# Editing a helical minibinder against a DUF4170 protein

The starting design was an 89-residue minibinder, modelled with its first and fourth helices lying against a DUF4170 domain-containing protein from Alphaproteobacteria. Every structure and outcome described here was computed rather than measured.

Target sequence: MASQAETDRQTLYLVFGGELVSTRKAEFRDLSALDVVGIFPDFAAAERAWRAKAQETVDSAATRYFIVHLHEFLDPDGDGFLF

Starting design: SAVSKKEIKEVVVLLLKAMQADSKEDAIKLIKEAFSKVKDNSLLGEVGEEAIADVSKEKDDSPKAIKRLGIKALIYFAEGVLEAEAAAQ

Here is the predicted structure of the unmutated complex.
């Protein structure tokens, strides 16, 4: 049977956001100023946190939040910003 | 909590910078700096040693491989944070 540790590693999500250089490219103006929201063990928790931040910052057009699925991010063919 | 929001931000920012490093050497320096921020947590200290050993084995120094070093370190850190929070319950 699959171990709990193996299952947890496959469902790791990071949520962060900040001001982009432009709305056409996921390039942050200042990485040191990022709002690192948290690390989450499942997508539902990550999505809830992401949505709260997106709603809080809806009036800032250059501010974007992202959910990163870390194991998919490691895939050499993967997108740098998933979700 | 076992790891403060300030510590998580500091580590994550450094690991994101490591993904964009110009060389494998620079990426590893940033990864070491990142884990130094949480070395006082014994579990994360051990996680950091494992992460550094793993990423130091990488022989490919292409930009894609360097990006993976930062991502691997991020995975080690994220797993460590969740484990540390669970142990503190």
């Amino acid at each position: 049977m699959a171990s709990q540790a193996e299952t947890d590693r496959q469902t790791l999500y990071l949520v962060f956001g900040g001001e982009l250089v432009s709305t056409r490219k996921a390039e942050f103006r200042d990485l040191s100023a990022l709002d690192v929201v948290g690390i989450f063990p499942d997508f539902a928790a990550a999505e809830r946190a992401w949505r709260a931040k997106a709603q809080e910052t809806v009036d800032s057009a250059a501010t974007r939040y992202f959910i990163v699925h870390l194991h998919e991010f490691l895939d050499p063919d993967g997108d740098g910003f998933l979700f | 909590s076992a790891v403060s929001k300030k510590e998580i931000k500091e580590v994550v920012v450094l690991l994101l910078k490591a993904m964009q490093a110009d060389s494998k050497e620079d990426a590893i320096k940033l990864i070491k700096e990142a884990f130094s921020k949480v070395k006082d947590n014994s579990l994360l200290g051990e996680v950091g040693e494992e992460a550094i050993a793993d990423v130091s084995k990488e022989k490919d120094d292409s930009p894609k491989a360097i990006k993976r070093l930062g991502i691997k370190a991020l995975i080690y850190f994220a797993e460590g944070v969740l484990e540390a929070e669970a142990a503190a319950q």

On binder helix 1, Lys9, Val12, Val13 and Lys17 covered a patch formed by the target's Leu14, Leu31, Ser32 and Val36, while Met19 reached the target's Phe73. Helix 4 ran past the target's helical Leu70, Phe73 and Leu74, then on to its Leu12, Ile39 and Pro41. Each mutant added one edit to the baseline, meaning the best design so far, and was compared with it.

## The hydrophobic face

For predicted binding to the target, A78D was strongly detrimental. The binder's Ala78 had nestled against the target's Leu12 and Ile39, and the mutant could not be placed on the target with confidence. Burying a carboxylate among hydrocarbon side chains is costly, which may explain the result.

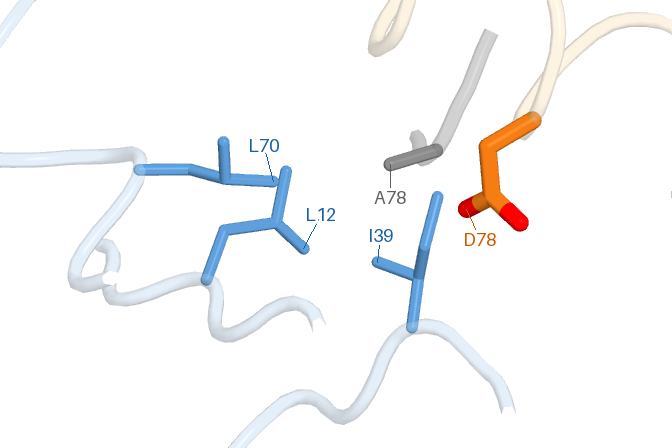
A78D beside target Leu12, Ile39 and Leu70, with the old side chain gray, the new one orange and target residues blue. Dashes in these pictures mark polar contacts in a single prediction; the discussion ignores those that don't recur across predictions.

Modelling placed L16F above the baseline. On helix 1, Leu16 had only grazed the target's Leu34, whereas the new ring lay against the target's Leu14, Phe16, Leu31, Leu34 and Phe83. It apparently filled a hydrophobic hollow that leucine had left open, and the edit was carried forward.

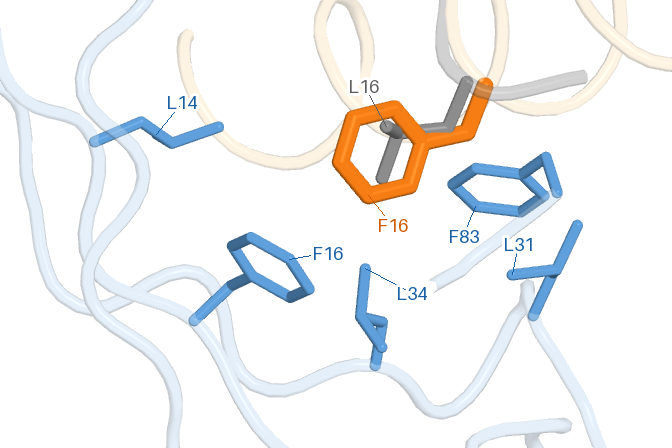
L16F among target Leu14, Phe16, Leu31, Leu34 and Phe83.

When it came to L74F, predicted binding got far worse. The binder's Leu74, on helix 4, had rested on the target's Leu70, and with phenylalanine no reliable complex emerged. The substitution that suited position 16 probably had too little room here.

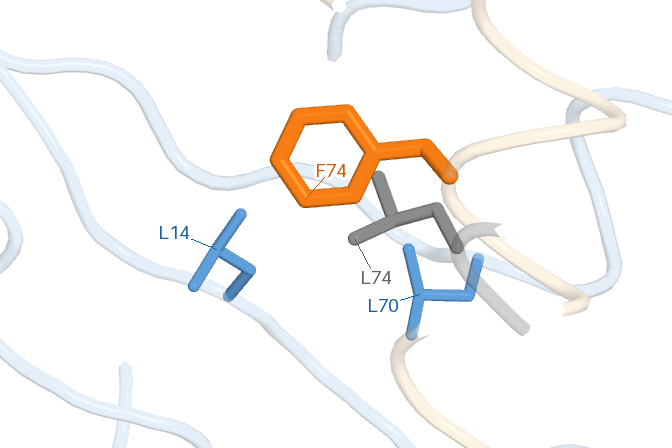
L74F with target Leu14 and Leu70.

## The lysines of helix 1

K9A was predicted to be very harmful to binding. Lysine and alanine both touched Val36 on a target strand, so the contacts did not explain the drop. One possibility was that lysine's long hydrocarbon stem covered this surface better than a methyl group could.

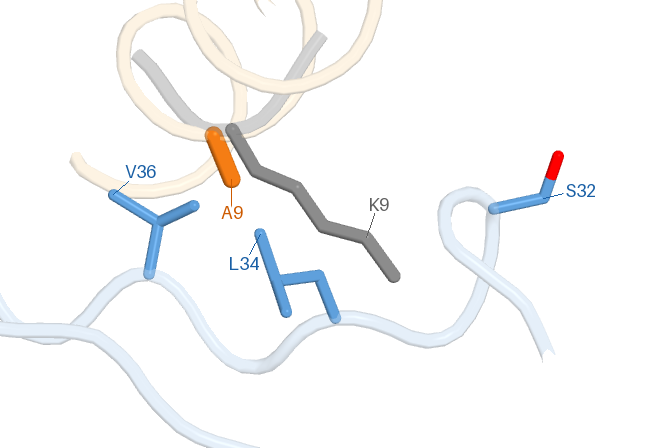
K9A near target Ser32, Leu34 and Val36.

The computation put K17Y about level with the baseline, and it was not kept. The binder's Lys17 had hydrogen-bonded to the target's Ser32, while tyrosine leaned on the neighbouring Leu31. A polar contact seemed to have been traded for a nonpolar one of similar worth.

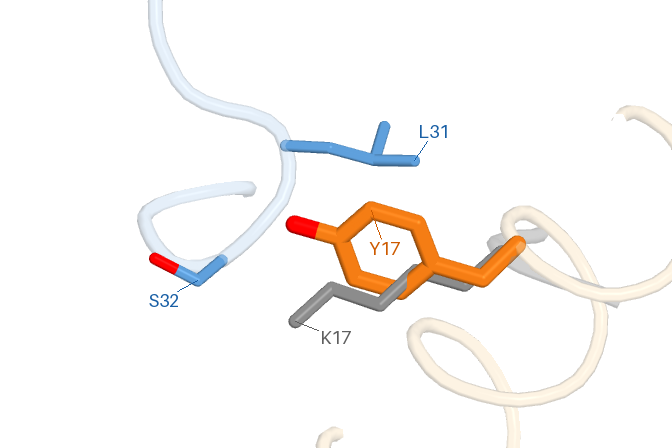
K17Y beside target Leu31 and Ser32.

## Around the target's Ile39 and Leu31

With A78T, expected binding fell sharply. Threonine kept alanine's contact with the target's Ile39 but exchanged its Leu12 for Leu70. Binder Val13 gained contact with target Leu31, while binder Met19 and Phe77 lost the target's Phe83 and Ile39, respectively. Even a small branched side chain appeared to disturb the seating of both helices.

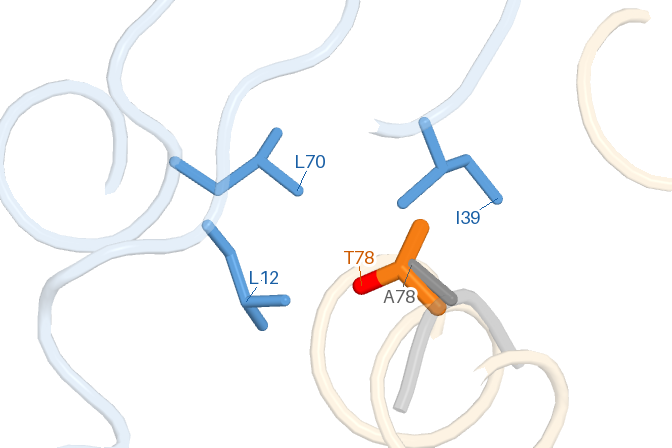
A78T with target Leu12, Ile39 and Leu70.

For modelled binding, E83K was beneficial, and it joined L16F in the baseline. Neither glutamate nor lysine at this helix 4 position held a steady contact with the target, and binder Gln20 lost its contact with target Phe83, so the contacts left the gain unexplained. Because the target carries a net negative charge, longer-range electrostatics may have contributed.

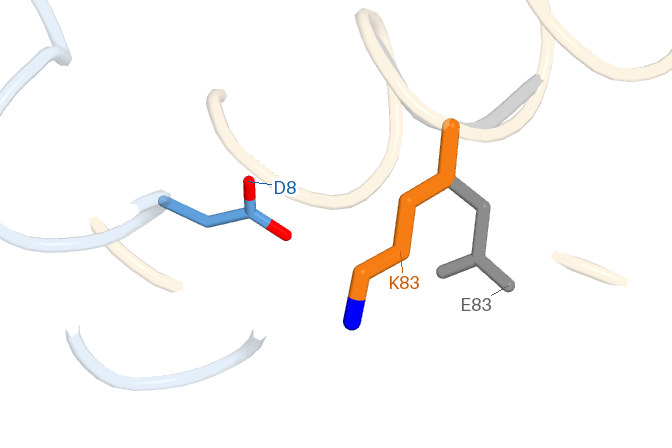
E83K shown with target Asp8.

Prediction ranked A78R far below the baseline. Alanine's fit against the target's Leu12 and Ile39 gave way to a complex too uncertain to interpret. Since both charges had now fared badly here, the likelier trouble was bulk or polarity, whatever the sign.

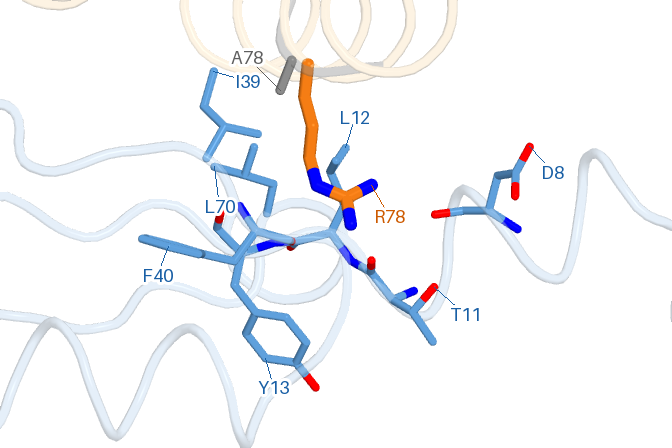
A78R laid onto the earlier design's pose, with target residues including Leu12, Ile39 and Leu70.

As for V13S, computed binding became much weaker. Val13 on helix 1 had only brushed the target's Leu31, Ser32 and Leu34, and serine formed a hydrogen bond to the backbone of that Leu31. Such a bond replaces bonds to water, so it may not have repaid the loss of even light nonpolar cover.

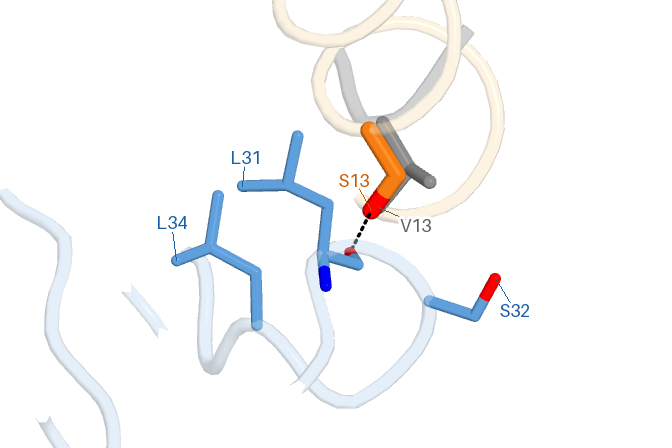
V13S near target Leu31, Ser32 and Leu34.

## Along helix 4

I71F was highly detrimental to predicted binding. The binder's Ile71 had sat on the target's Phe73 and Leu74, whereas the ring met its Leu70 and Phe73. Binder Lys64 gained target Asp77, but binder Met19, Arg68 and Ile75 lost the target's Phe73, Leu74 and His71, respectively. The ring seemed to wedge these residues away from their partners.

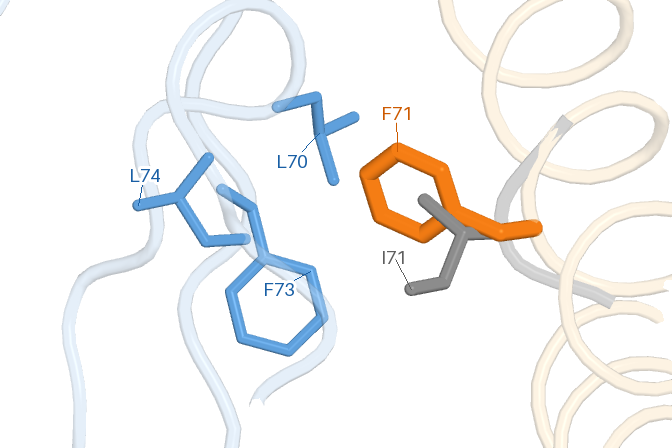
I71F with target Leu70, Phe73 and Leu74.

Modelling placed L74V far beneath the baseline. Valine still touched the target's Leu70, as leucine had, so the contacts offered no clear cause. Together with L74F, this suggested that the position needed leucine's particular reach and shape.

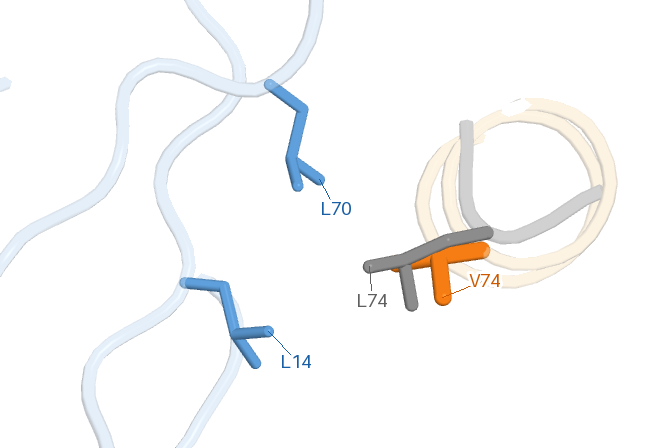
L74V beside target Leu14 and Leu70.

When it came to V81A, predicted binding got worse. The binder's Val81 had pressed against the target's Ile39, which alanine scarcely reached. Binder Gln20 regained target Phe83, but that apparently did not make up for the lost hydrophobic packing.

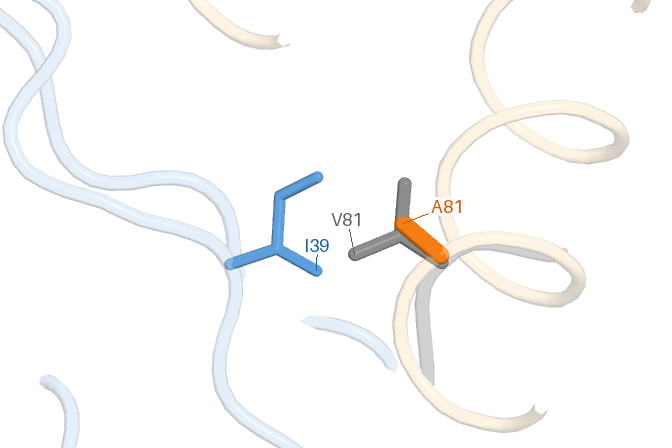
V81A next to target Ile39.

For expected binding, A78P was severely detrimental. Where alanine had met the target's Leu12 and Ile39, proline gave no trustworthy bound arrangement. Proline lacks the backbone hydrogen that a helix uses for bonding, so it may have distorted helix 4 as well as crowding the site.

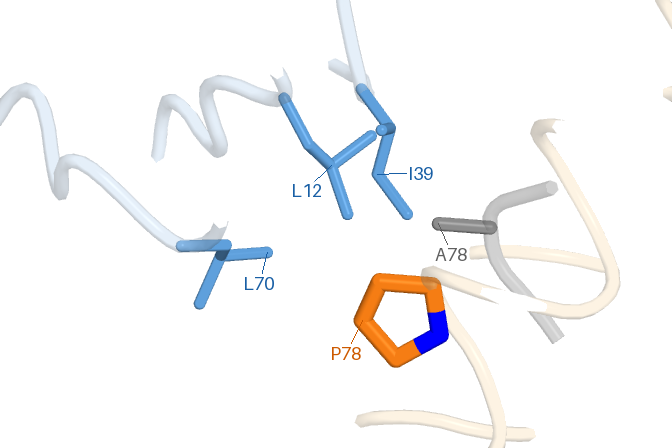
A78P with target Leu12, Ile39 and Leu70.

The computation set L82F far below the baseline. The ring kept leucine's contacts with the target's Leu12, Ile39 and Pro41 and added its Phe40, but binder Val81 came away from Ile39. The extra contact plausibly came at the expense of the neighbouring fit.

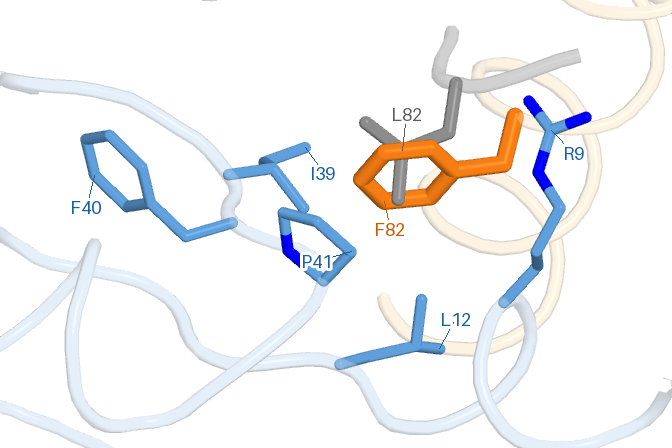
L82F among target Arg9, Leu12, Ile39, Phe40 and Pro41.

With L82W, modelled binding also got far worse. Tryptophan held the target's Leu12 and Pro41 but gave up its Ile39. Binder Val12, Arg68 and Ala78 lost the target's Leu14, Leu74 and Leu12, respectively, as though the bulky ring had shifted the whole binder.

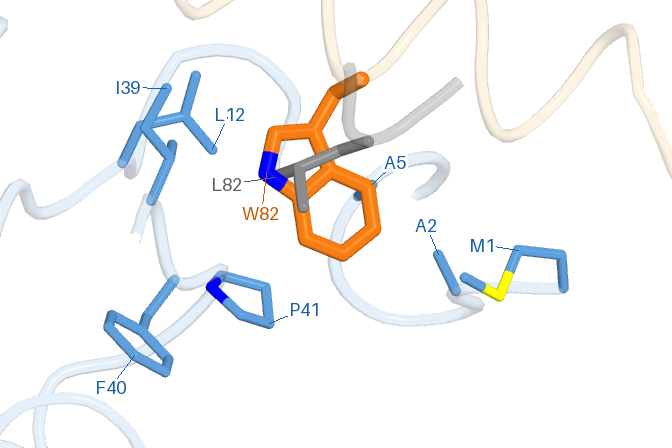
L82W with target residues including Leu12, Ile39, Phe40 and Pro41.

## From the target's Phe73 to its Leu12

For predicted binding, I71V was roughly neutral, and the baseline stayed unchanged. Valine preserved isoleucine's contacts with the target's Phe73 and Leu74, while binder Gln20 met target Phe83 and binder Lys67 hydrogen-bonded to the backbone of target Phe81. Isoleucine's extra carbon appeared dispensable.

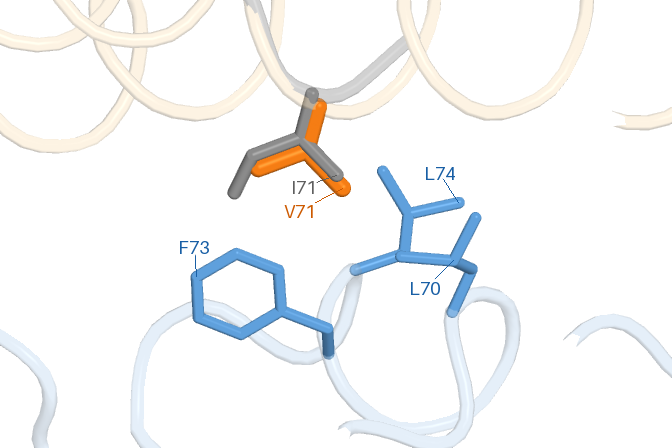
I71V beside target Leu70, Phe73 and Leu74.

Modelling ranked I71A above the baseline, and the edit was kept. Alanine still touched the target's Phe73 and Leu74. Although binder Arg68 lost target Leu74, the binder's Phe16 and Leu74 both gained target Phe73, and its Gln20 gained target Phe83. Removing bulk probably let the surrounding side chains close around the target's ring.

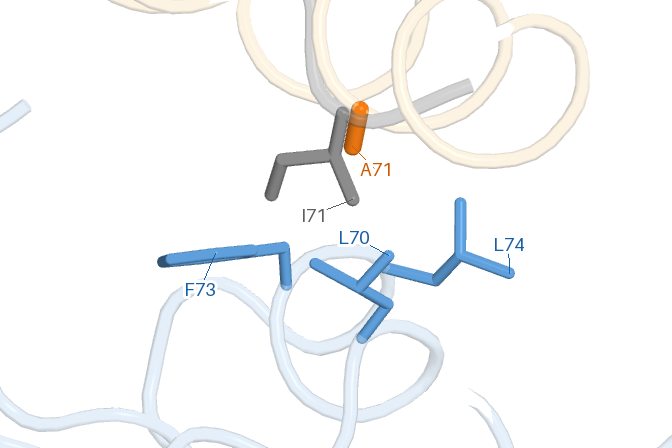
I71A with target Leu70, Phe73 and Leu74.

As for K67E, computed binding weakened. The binder's Lys67 had formed a salt bridge with Asp79 in a target loop, whereas glutamate merely skimmed that loop's Gly80 and Leu82. Losing the bridge and bringing a negative charge to an aspartate-rich stretch were the likely costs.

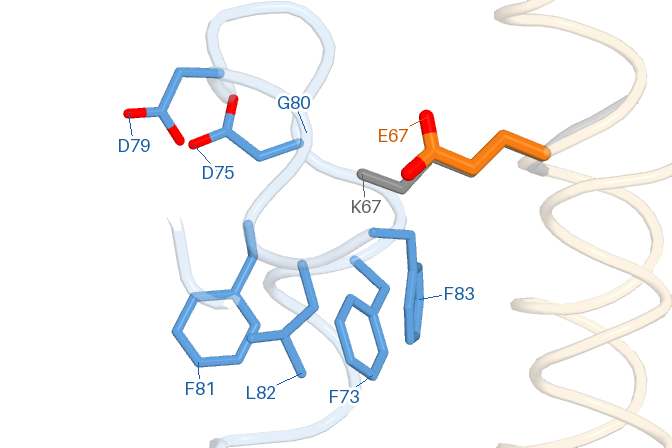
K67E near target residues including Asp75, Asp79, Gly80 and Leu82.

A78L was predicted to be deeply detrimental to binding. With leucine in place of the alanine that faced the target's Leu12 and Ile39, no convincing complex was found. Leucine is nonpolar and favors helices, so size was the most plausible obstacle.

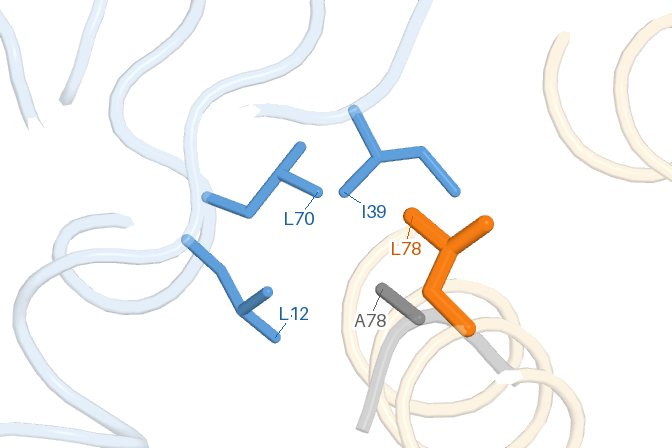
A78L beside target Leu12, Ile39 and Leu70.

## The interface as a whole

The best design carried L16F, I71A and E83K. Its predicted binding was far better than that of the starting design, and its interface was modelled with confidence.

Final design: SAVSKKEIKEVVVLLFKAMQADSKEDAIKLIKEAFSKVKDNSLLGEVGEEAIADVSKEKDDSPKAIKRLGAKALIYFAEGVLKAEAAAQ

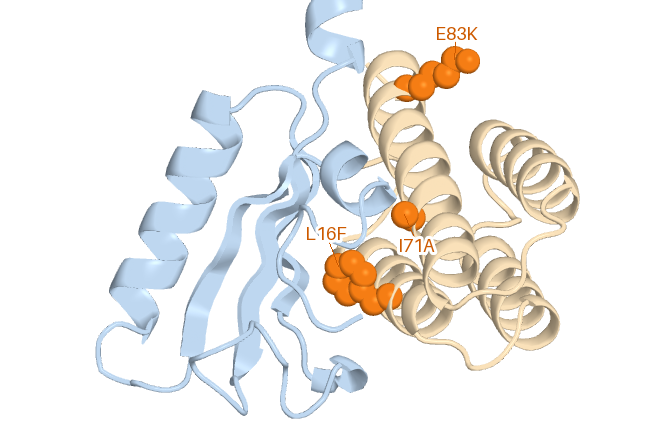
The final complex, with the target pale blue, the binder pale orange and the side chains that differ from the start as orange spheres.

Against this target, the predictions favored a hydrophobic face with closely matched side-chain sizes. On the binder, that meant an aromatic ring at position 16, alanine at 71 and 78, leucine at 74 and 82, and valine over alanine at 81. Position 78 tolerated none of the replacements tried, whether charged, polar, larger or helix-breaking.

Around that core, the predictions favored lysine at binder position 9, valine over serine at 13, lysine at 67 facing the target's acidic loop, and lysine over glutamate at 83. Position 17 accepted either lysine or tyrosine. They argued against aromatic rings at 71, 74 and 82, against shortening the side chains at 9, 74 and 81, and against negative charge beside the target's Asp79.